The target, a DsbA family protein from Hyphobacterium, poses a problem of mixed chemistry. Aromatic and aliphatic side chains lie beside charged groups and exposed loop backbone, so a binder must cover nonpolar surface without stranding the polar atoms next to it.

Target sequence: MTTPVCFFGFRSPYSRIGLAKLKAAGVRPEMIPFTGPPDGVPFFNPTDSQPKLEYYLEDIPRMTARAGLTLAFPDTFELTSRLPNLAFHFADLADKGFDFACAASEARWGEGQDLNRHNVLAGIAAGLDLDLPDTATLKTSEAIRSAEAGARAAVTKHGIFGVPFLIADGQKYWGQDRFDLYLETIAA

Starting minibinder, 64 residues: MIEEFIKGIRDEEFFKFVVELYKIRDPDAFEKAFRERFPGYDPEELRKWAVFEWNVLNMFREDD

None of these binders has been made or tested, and every structure and binding effect is a prediction.

At the start, the binder's fourth helix lies against target Leu53, Leu57, Ile60 and Phe77, and its tail reaches target Arg11. Mutations always refer to the binder. Each mutant is built from, and compared with, the best design so far, called the reference.

## Positions 58 and 63

Does N58L+D63E give better predicted affinity than the starting design? Yes, it does.

Binder Asn58 hydrogen bonds to target Arg11 and Leu79, whereas leucine rests against both and against Glu78. Binder Glu63, one carbon longer than aspartate, keeps the salt bridge to target Arg11 and adds a hydrogen bond to the backbone of target Ser81. Either extra burial or longer reach could explain the gain. This mutant becomes the reference.

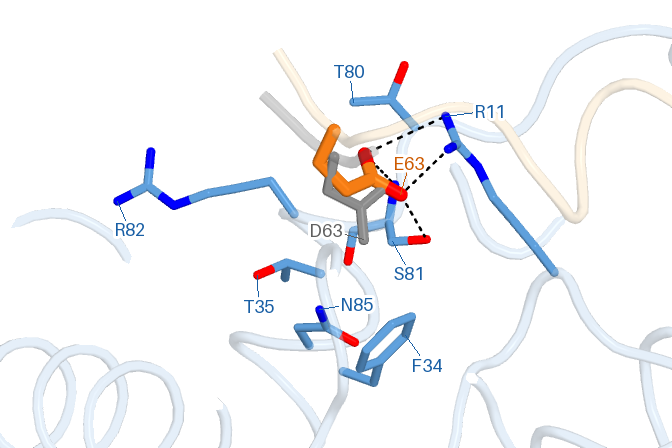
D63E near target Arg11, Thr35 and Ser81, with the old side chain gray, the new one orange and target residues blue. Here and below, any dashes link polar atoms that lie close in one sampled model; only those that persist from model to model count as bonds in the text.

## Positions 15, 27 and 57

After F15T+P27A+L57Y, is the binder expected to attach better? No, far less well.

No reliable binding arrangement emerges, so only the old contacts can guide us. Binder Phe15 and Leu57 both cover target Thr47 and Leu53, while binder Pro27 touches target Phe77. Shrinking one side chain and enlarging its neighbor may spoil that fit.

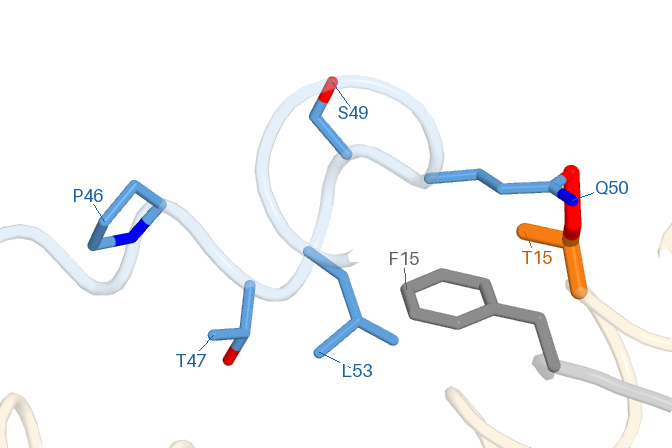
F15T beside target Thr47, Ser49, Gln50 and Leu53.

## Positions 15, 60 and 63

What does F15Q+F60K+E63D do to the modelled interaction? It loosens it greatly, leaving the binder's placement uncertain.

In the reference, binder Phe60 sits among target Phe43, Phe44, Pro46 and Tyr56, an unpromising home for a lysine charge. The ring at binder position 15 also goes. These losses seem likelier causes than Asp63, which the starting design accommodates.

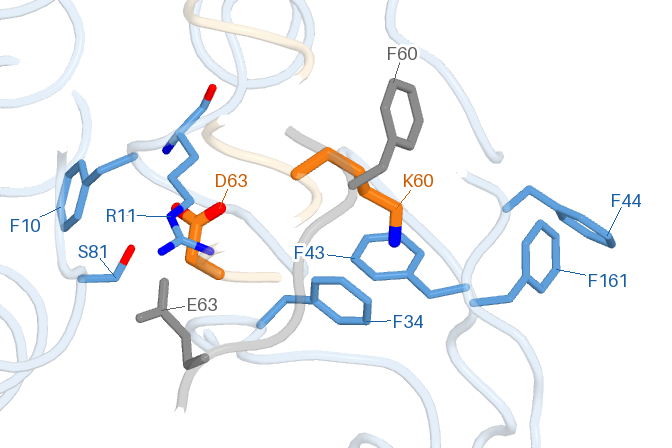
E63D and F60K, overlaid on the reference complex, near target Arg11, Ser81, Phe43 and Phe44.

## Positions 10, 27, 47 and 51

True or false: R10Q+P27Q+R47Y+V51G is predicted to favor binding. False; it strongly disfavors it.

The model cannot place this mutant with confidence. It gives up the arginines that bond to target Glu54 and the backbone of target Asp75, and alters binder Pro27 and Val51, which both touch target Phe77. Glycine may also destabilize the fourth helix.

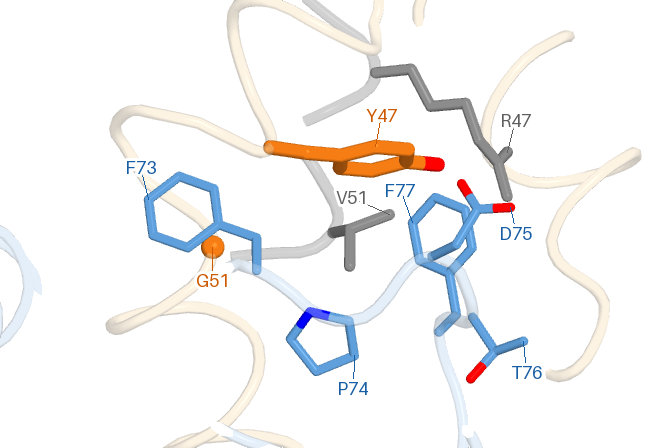
R47Y and V51G, overlaid on the reference complex, near target Asp75 and Phe77.

## Positions 48, 52 and 58

Does K48F+F52V+L58W weaken or strengthen the computed association? It weakens it markedly.

Binder Phe52 spans target Leu57, Ile60, Pro61 and Phe73, but valine reaches only Phe73. The new binder Phe48 meets that same target ring, and binder Trp58 extends to target Thr80. Bulk added elsewhere apparently cannot make up for uncovering this nonpolar patch.

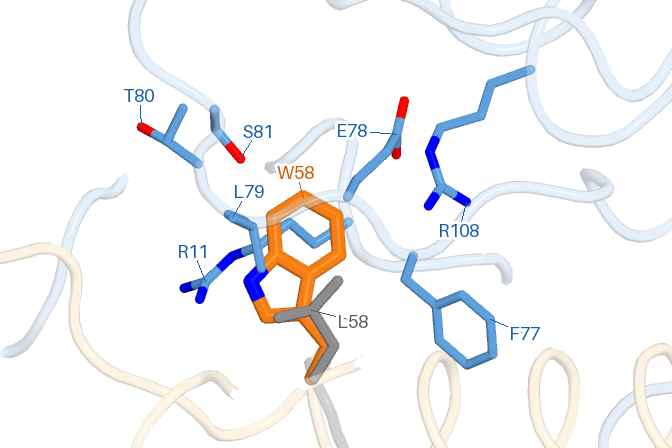
L58W near target Arg11, Glu78, Leu79 and Thr80.

## Positions 51, 53, 58 and 63

Does V51A+E53T+L58N+E63D improve the predicted affinity? No, affinity is about steady.

Binder Ala51 still touches target Phe77, and binder Thr53 still touches target Leu53. The reversions to Asn58 and Asp63 give up some packing but preserve bonds to target Arg11. The main contacts seem to survive, although gains and losses could be cancelling. The reference stays.

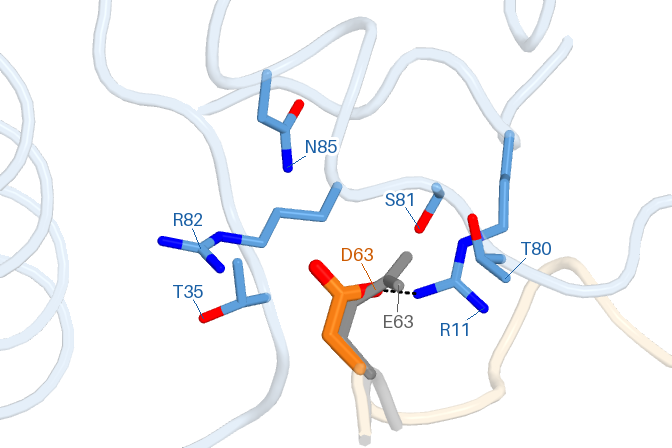
E63D beside target Arg11, Thr35 and Ser81.

## Positions 15, 47 and 62

Is F15K+R47G+E62R predicted to have better affinity than the reference? No, much poorer, and no dependable complex is found.

Lysine puts a charge where binder Phe15 covers target Leu53, and glycine removes the side chain that bonds to target Asp75. Binder Glu62 lies against target Pro37 and Phe43 in the reference, but the effect of arginine there cannot be separated from the rest.

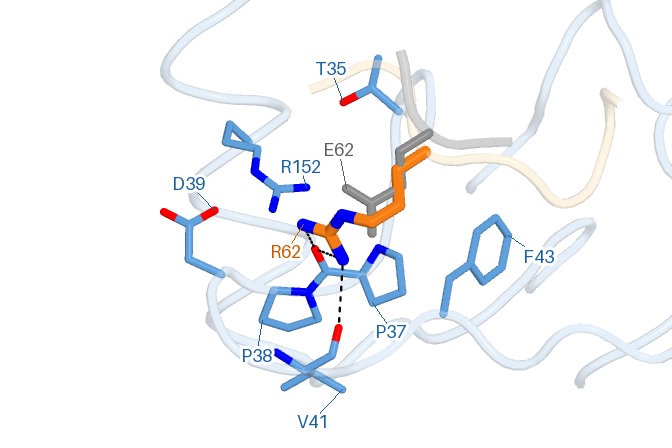
E62R near target Pro37, Asp39, Phe43 and Arg152.

## Positions 10 and 24

With R10K+I24Q, does the modelled binder attach better than before? No, it attaches less well.

Binder Arg10 forms a salt bridge with target Glu54, which the shorter lysine only grazes, so keeping the charge does not keep the contact. Binder position 24 has no lasting target contact in either form, although glutamine there could disturb the binder's own packing.

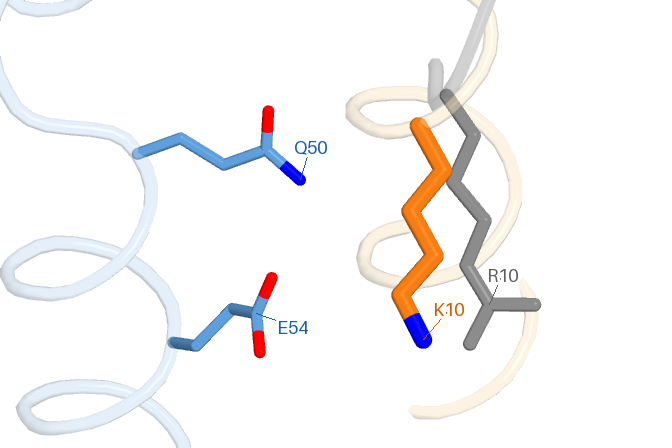
R10K near target Gln50 and Glu54, with the reference binder overlaid on the mutant complex.

## Positions 49 and 51

How does W49Y+V51A affect the predicted interaction? It loosens it considerably.

Binder Trp49 touches target Phe73, but the smaller tyrosine finds no steady partner. Binder Ala51 keeps its contact with target Phe77. Since V51A also appears in the earlier neutral mutant, suspicion falls on the lost tryptophan, though the accompanying mutations differ.

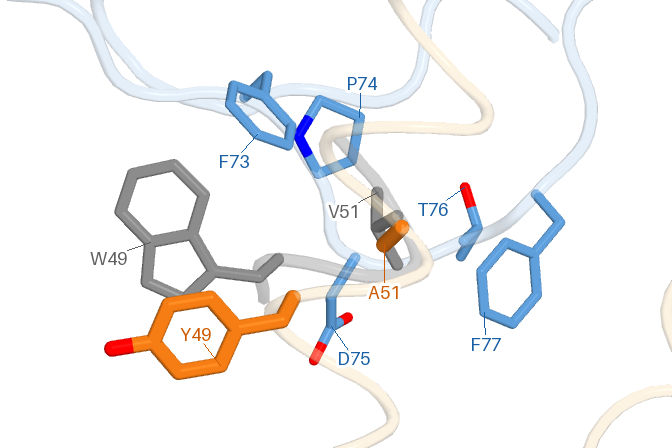
V51A and W49Y near target Phe73, Asp75 and Phe77.

## Positions 10, 31, 51 and 52

True or false: R10L+E31I+V51M+F52V should favor binding in the model. False; it disfavors binding by a wide margin.

Binder Ile31 and Met51 add packing around target Phe77. However, binder Leu10 cannot form the salt bridge to target Glu54, and Val52 again leaves target Leu57, Ile60 and Pro61 behind. Those losses plausibly outweigh the additions.

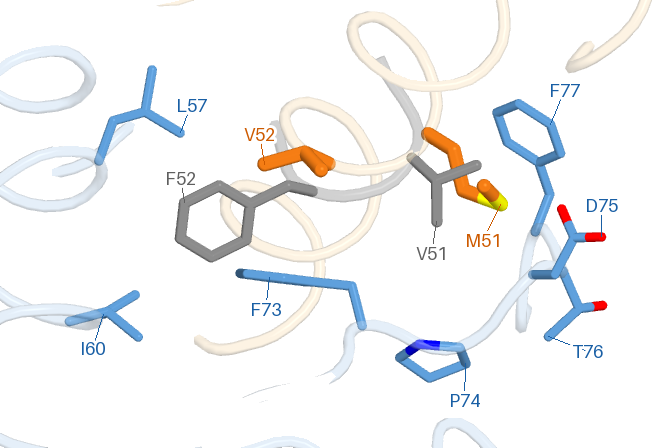
V51M and F52V near target Leu57, Ile60, Phe73 and Phe77.

## Positions 30, 48, 62 and 63

Is F30V+K48R+E62R+E63Q expected to weaken or strengthen the association? It weakens it sharply, with no convincing placement of the binder.

Glutamine resembles binder Glu63 in shape but lacks the charge that pairs with target Arg11. Valine removes a binder ring that touches target Phe77 and may support the binder's fold. The two new arginines cannot be judged separately.

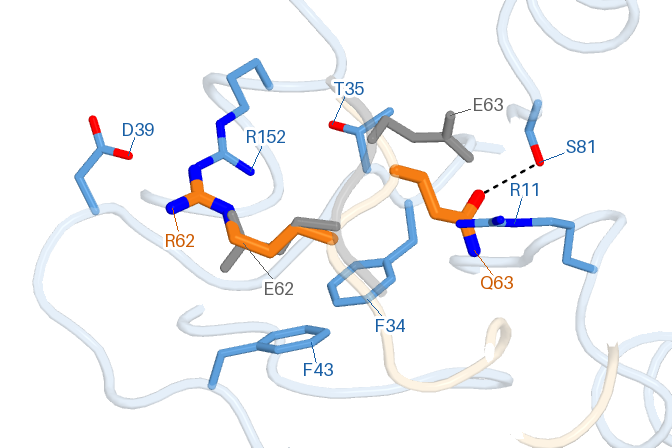
E63Q and E62R near target Arg11, Asp39, Phe43 and Ser81.

## Positions 54 and 60

Does W54M+F60T improve the computed affinity? No, affinity drops steeply, and the complex is no longer well defined.

Binder Trp54 both packs against and hydrogen bonds to target Phe77 and Glu78, and a methionine side chain cannot donate such bonds. Threonine is probably too small to replace binder Phe60 among the target's rings. Either loss could be enough.

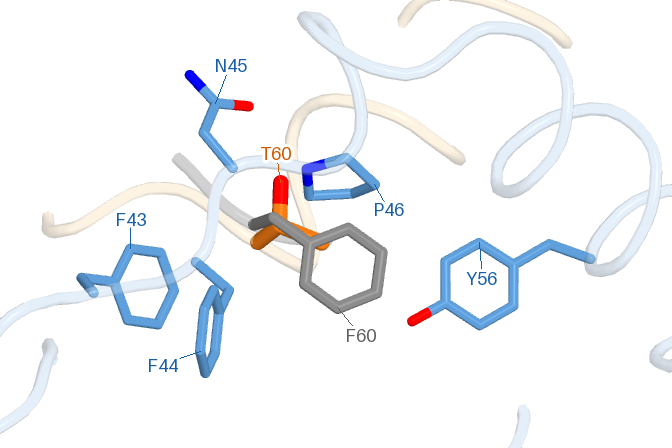
F60T beside target Phe43, Phe44, Pro46 and Tyr56.

## Positions 6, 19, 55 and 63

Does I6H+V19T+N55Y+E63T bring better predicted affinity? No, far poorer, without a trustworthy binding arrangement.

Threonine removes the charge that binder Glu63 offers target Arg11. Tyrosine may be too bulky where binder Asn55 fits against target Arg108 and Trp109. The other mutations make contacts with target Glu54 and Thr47 more polar, and no single cause can be assigned.

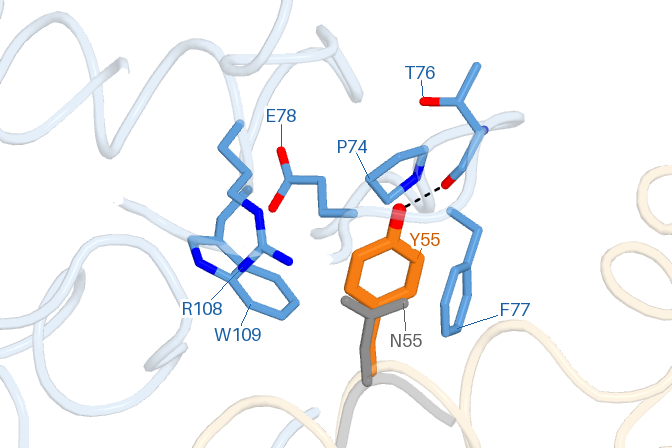
N55Y near target Phe77, Arg108 and Trp109.

## Positions 19, 31, 55 and 62

After V19T+E31V+N55A+E62K, is the binder predicted to attach better? Yes, it attaches better.

Binder Lys62 forms a salt bridge with target Asp39 and a hydrogen bond to the backbone of target Pro37, despite the like charge of target Arg152 nearby. Binder Val31 settles against target Phe77, which glutamate hardly reaches. Binder Ala55 gives up hydrogen bonds but still touches target Trp109, and binder Thr19 stays on target Thr47.

The new charge pair and nonpolar contact are plausible contributors, though neither is isolated. All four mutations pass into the reference.

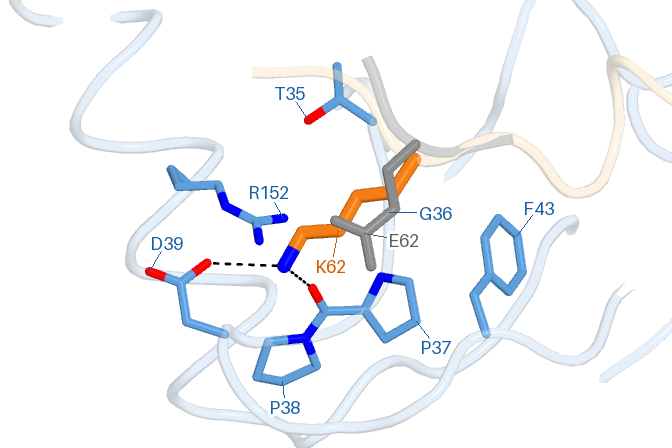
E62K near target Gly36, Pro37, Asp39 and Arg152.

## Positions 8, 20 and 61

What does G8A+E20G+R61K do to the computed interaction? It tightens it.

The contacts do little to explain this. Binder positions 8 and 20 have no steady target partner, and binder Lys61 repeats arginine's backbone hydrogen bond and like-charge approach to target Arg11. Binder Trp49 regains contact with target Phe73, and alanine may steady the first helix. This mutant is now the reference.

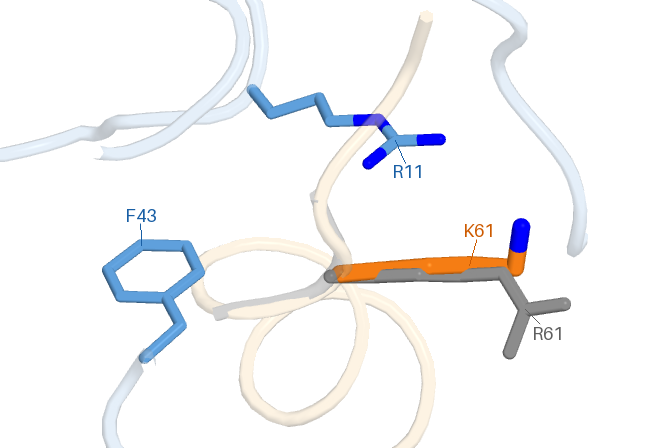
R61K beside target Arg11 and Phe43.

## Positions 31, 47, 53 and 63

True or false: V31I+R47I+E53K+E63K would favor binding, as modelled. False; it heavily disfavors binding, and the binder's position becomes uncertain.

Lysine at binder position 63 presents a positive charge to target Arg11, so repulsion is a reasonable suspect. The other mutations alter lighter contacts with target Phe77, Asp75 and Leu57, and may contribute too.

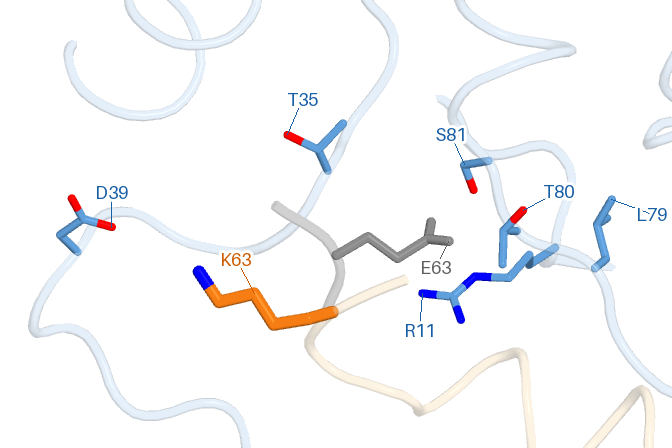
E63K near target Arg11, Thr35 and Ser81.

## Positions 49, 54, 57 and 58

Does W49M+W54R+L57M+L58I weaken or strengthen the predicted association? It weakens it substantially.

Binder Arg54 gains a salt bridge with target Glu78 but loses tryptophan's hydrogen bond to the backbone of target Phe77. Binder Met57 no longer packs against target Pro46, Thr47 and Leu53, while binder Met49 and Ile58 keep their partners. The added charge pair apparently does not repay the lost fit.

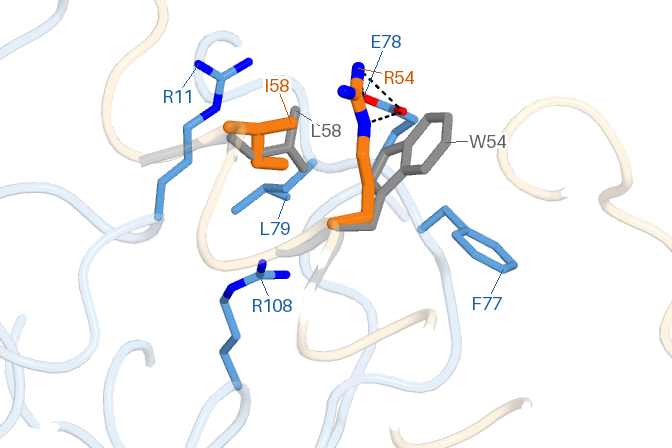
L58I and W54R near target Arg11, Phe77, Glu78 and Leu79.

## What the target wants

The best design carries N58L+D63E, V19T+E31V+N55A+E62K and G8A+E20G+R61K. It is predicted to bind far better than the start, through a confidently modelled interface.

Final sequence: MIEEFIKAIRDEEFFKFVTGLYKIRDPDAFVKAFRERFPGYDPEELRKWAVFEWAVLLMFKKED

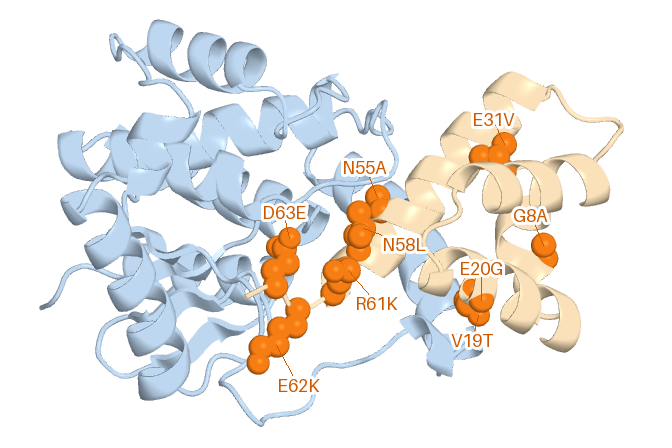
The final complex, with the target pale blue, the binder pale orange and side chains that differ from the start as orange spheres.

The predictions favor large aromatic side chains at the binder's main contacts: Phe15 over target Thr47 and Leu53, Trp49 by target Phe73, Phe52 across target Leu57 and Ile60, Trp54 along target Phe77 and Glu78, and Phe60 among target Phe43, Phe44 and Tyr56. Aliphatic side chains fill in at binder positions 31 and 56 to 59, while a small residue suffices at 55.

Around that core, they favor binder Arg10 facing target Glu54, Lys62 facing target Asp39, and an acidic residue at 63 facing target Arg11. Both mutants with Arg62 fare badly, though each has other likely faults.

The modelled outcomes argue against shrinking the aromatics, putting charges on nonpolar patches, or removing the negative charge at binder position 63. Because every mutant combines several mutations, these preferences remain inferences from the pattern as a whole.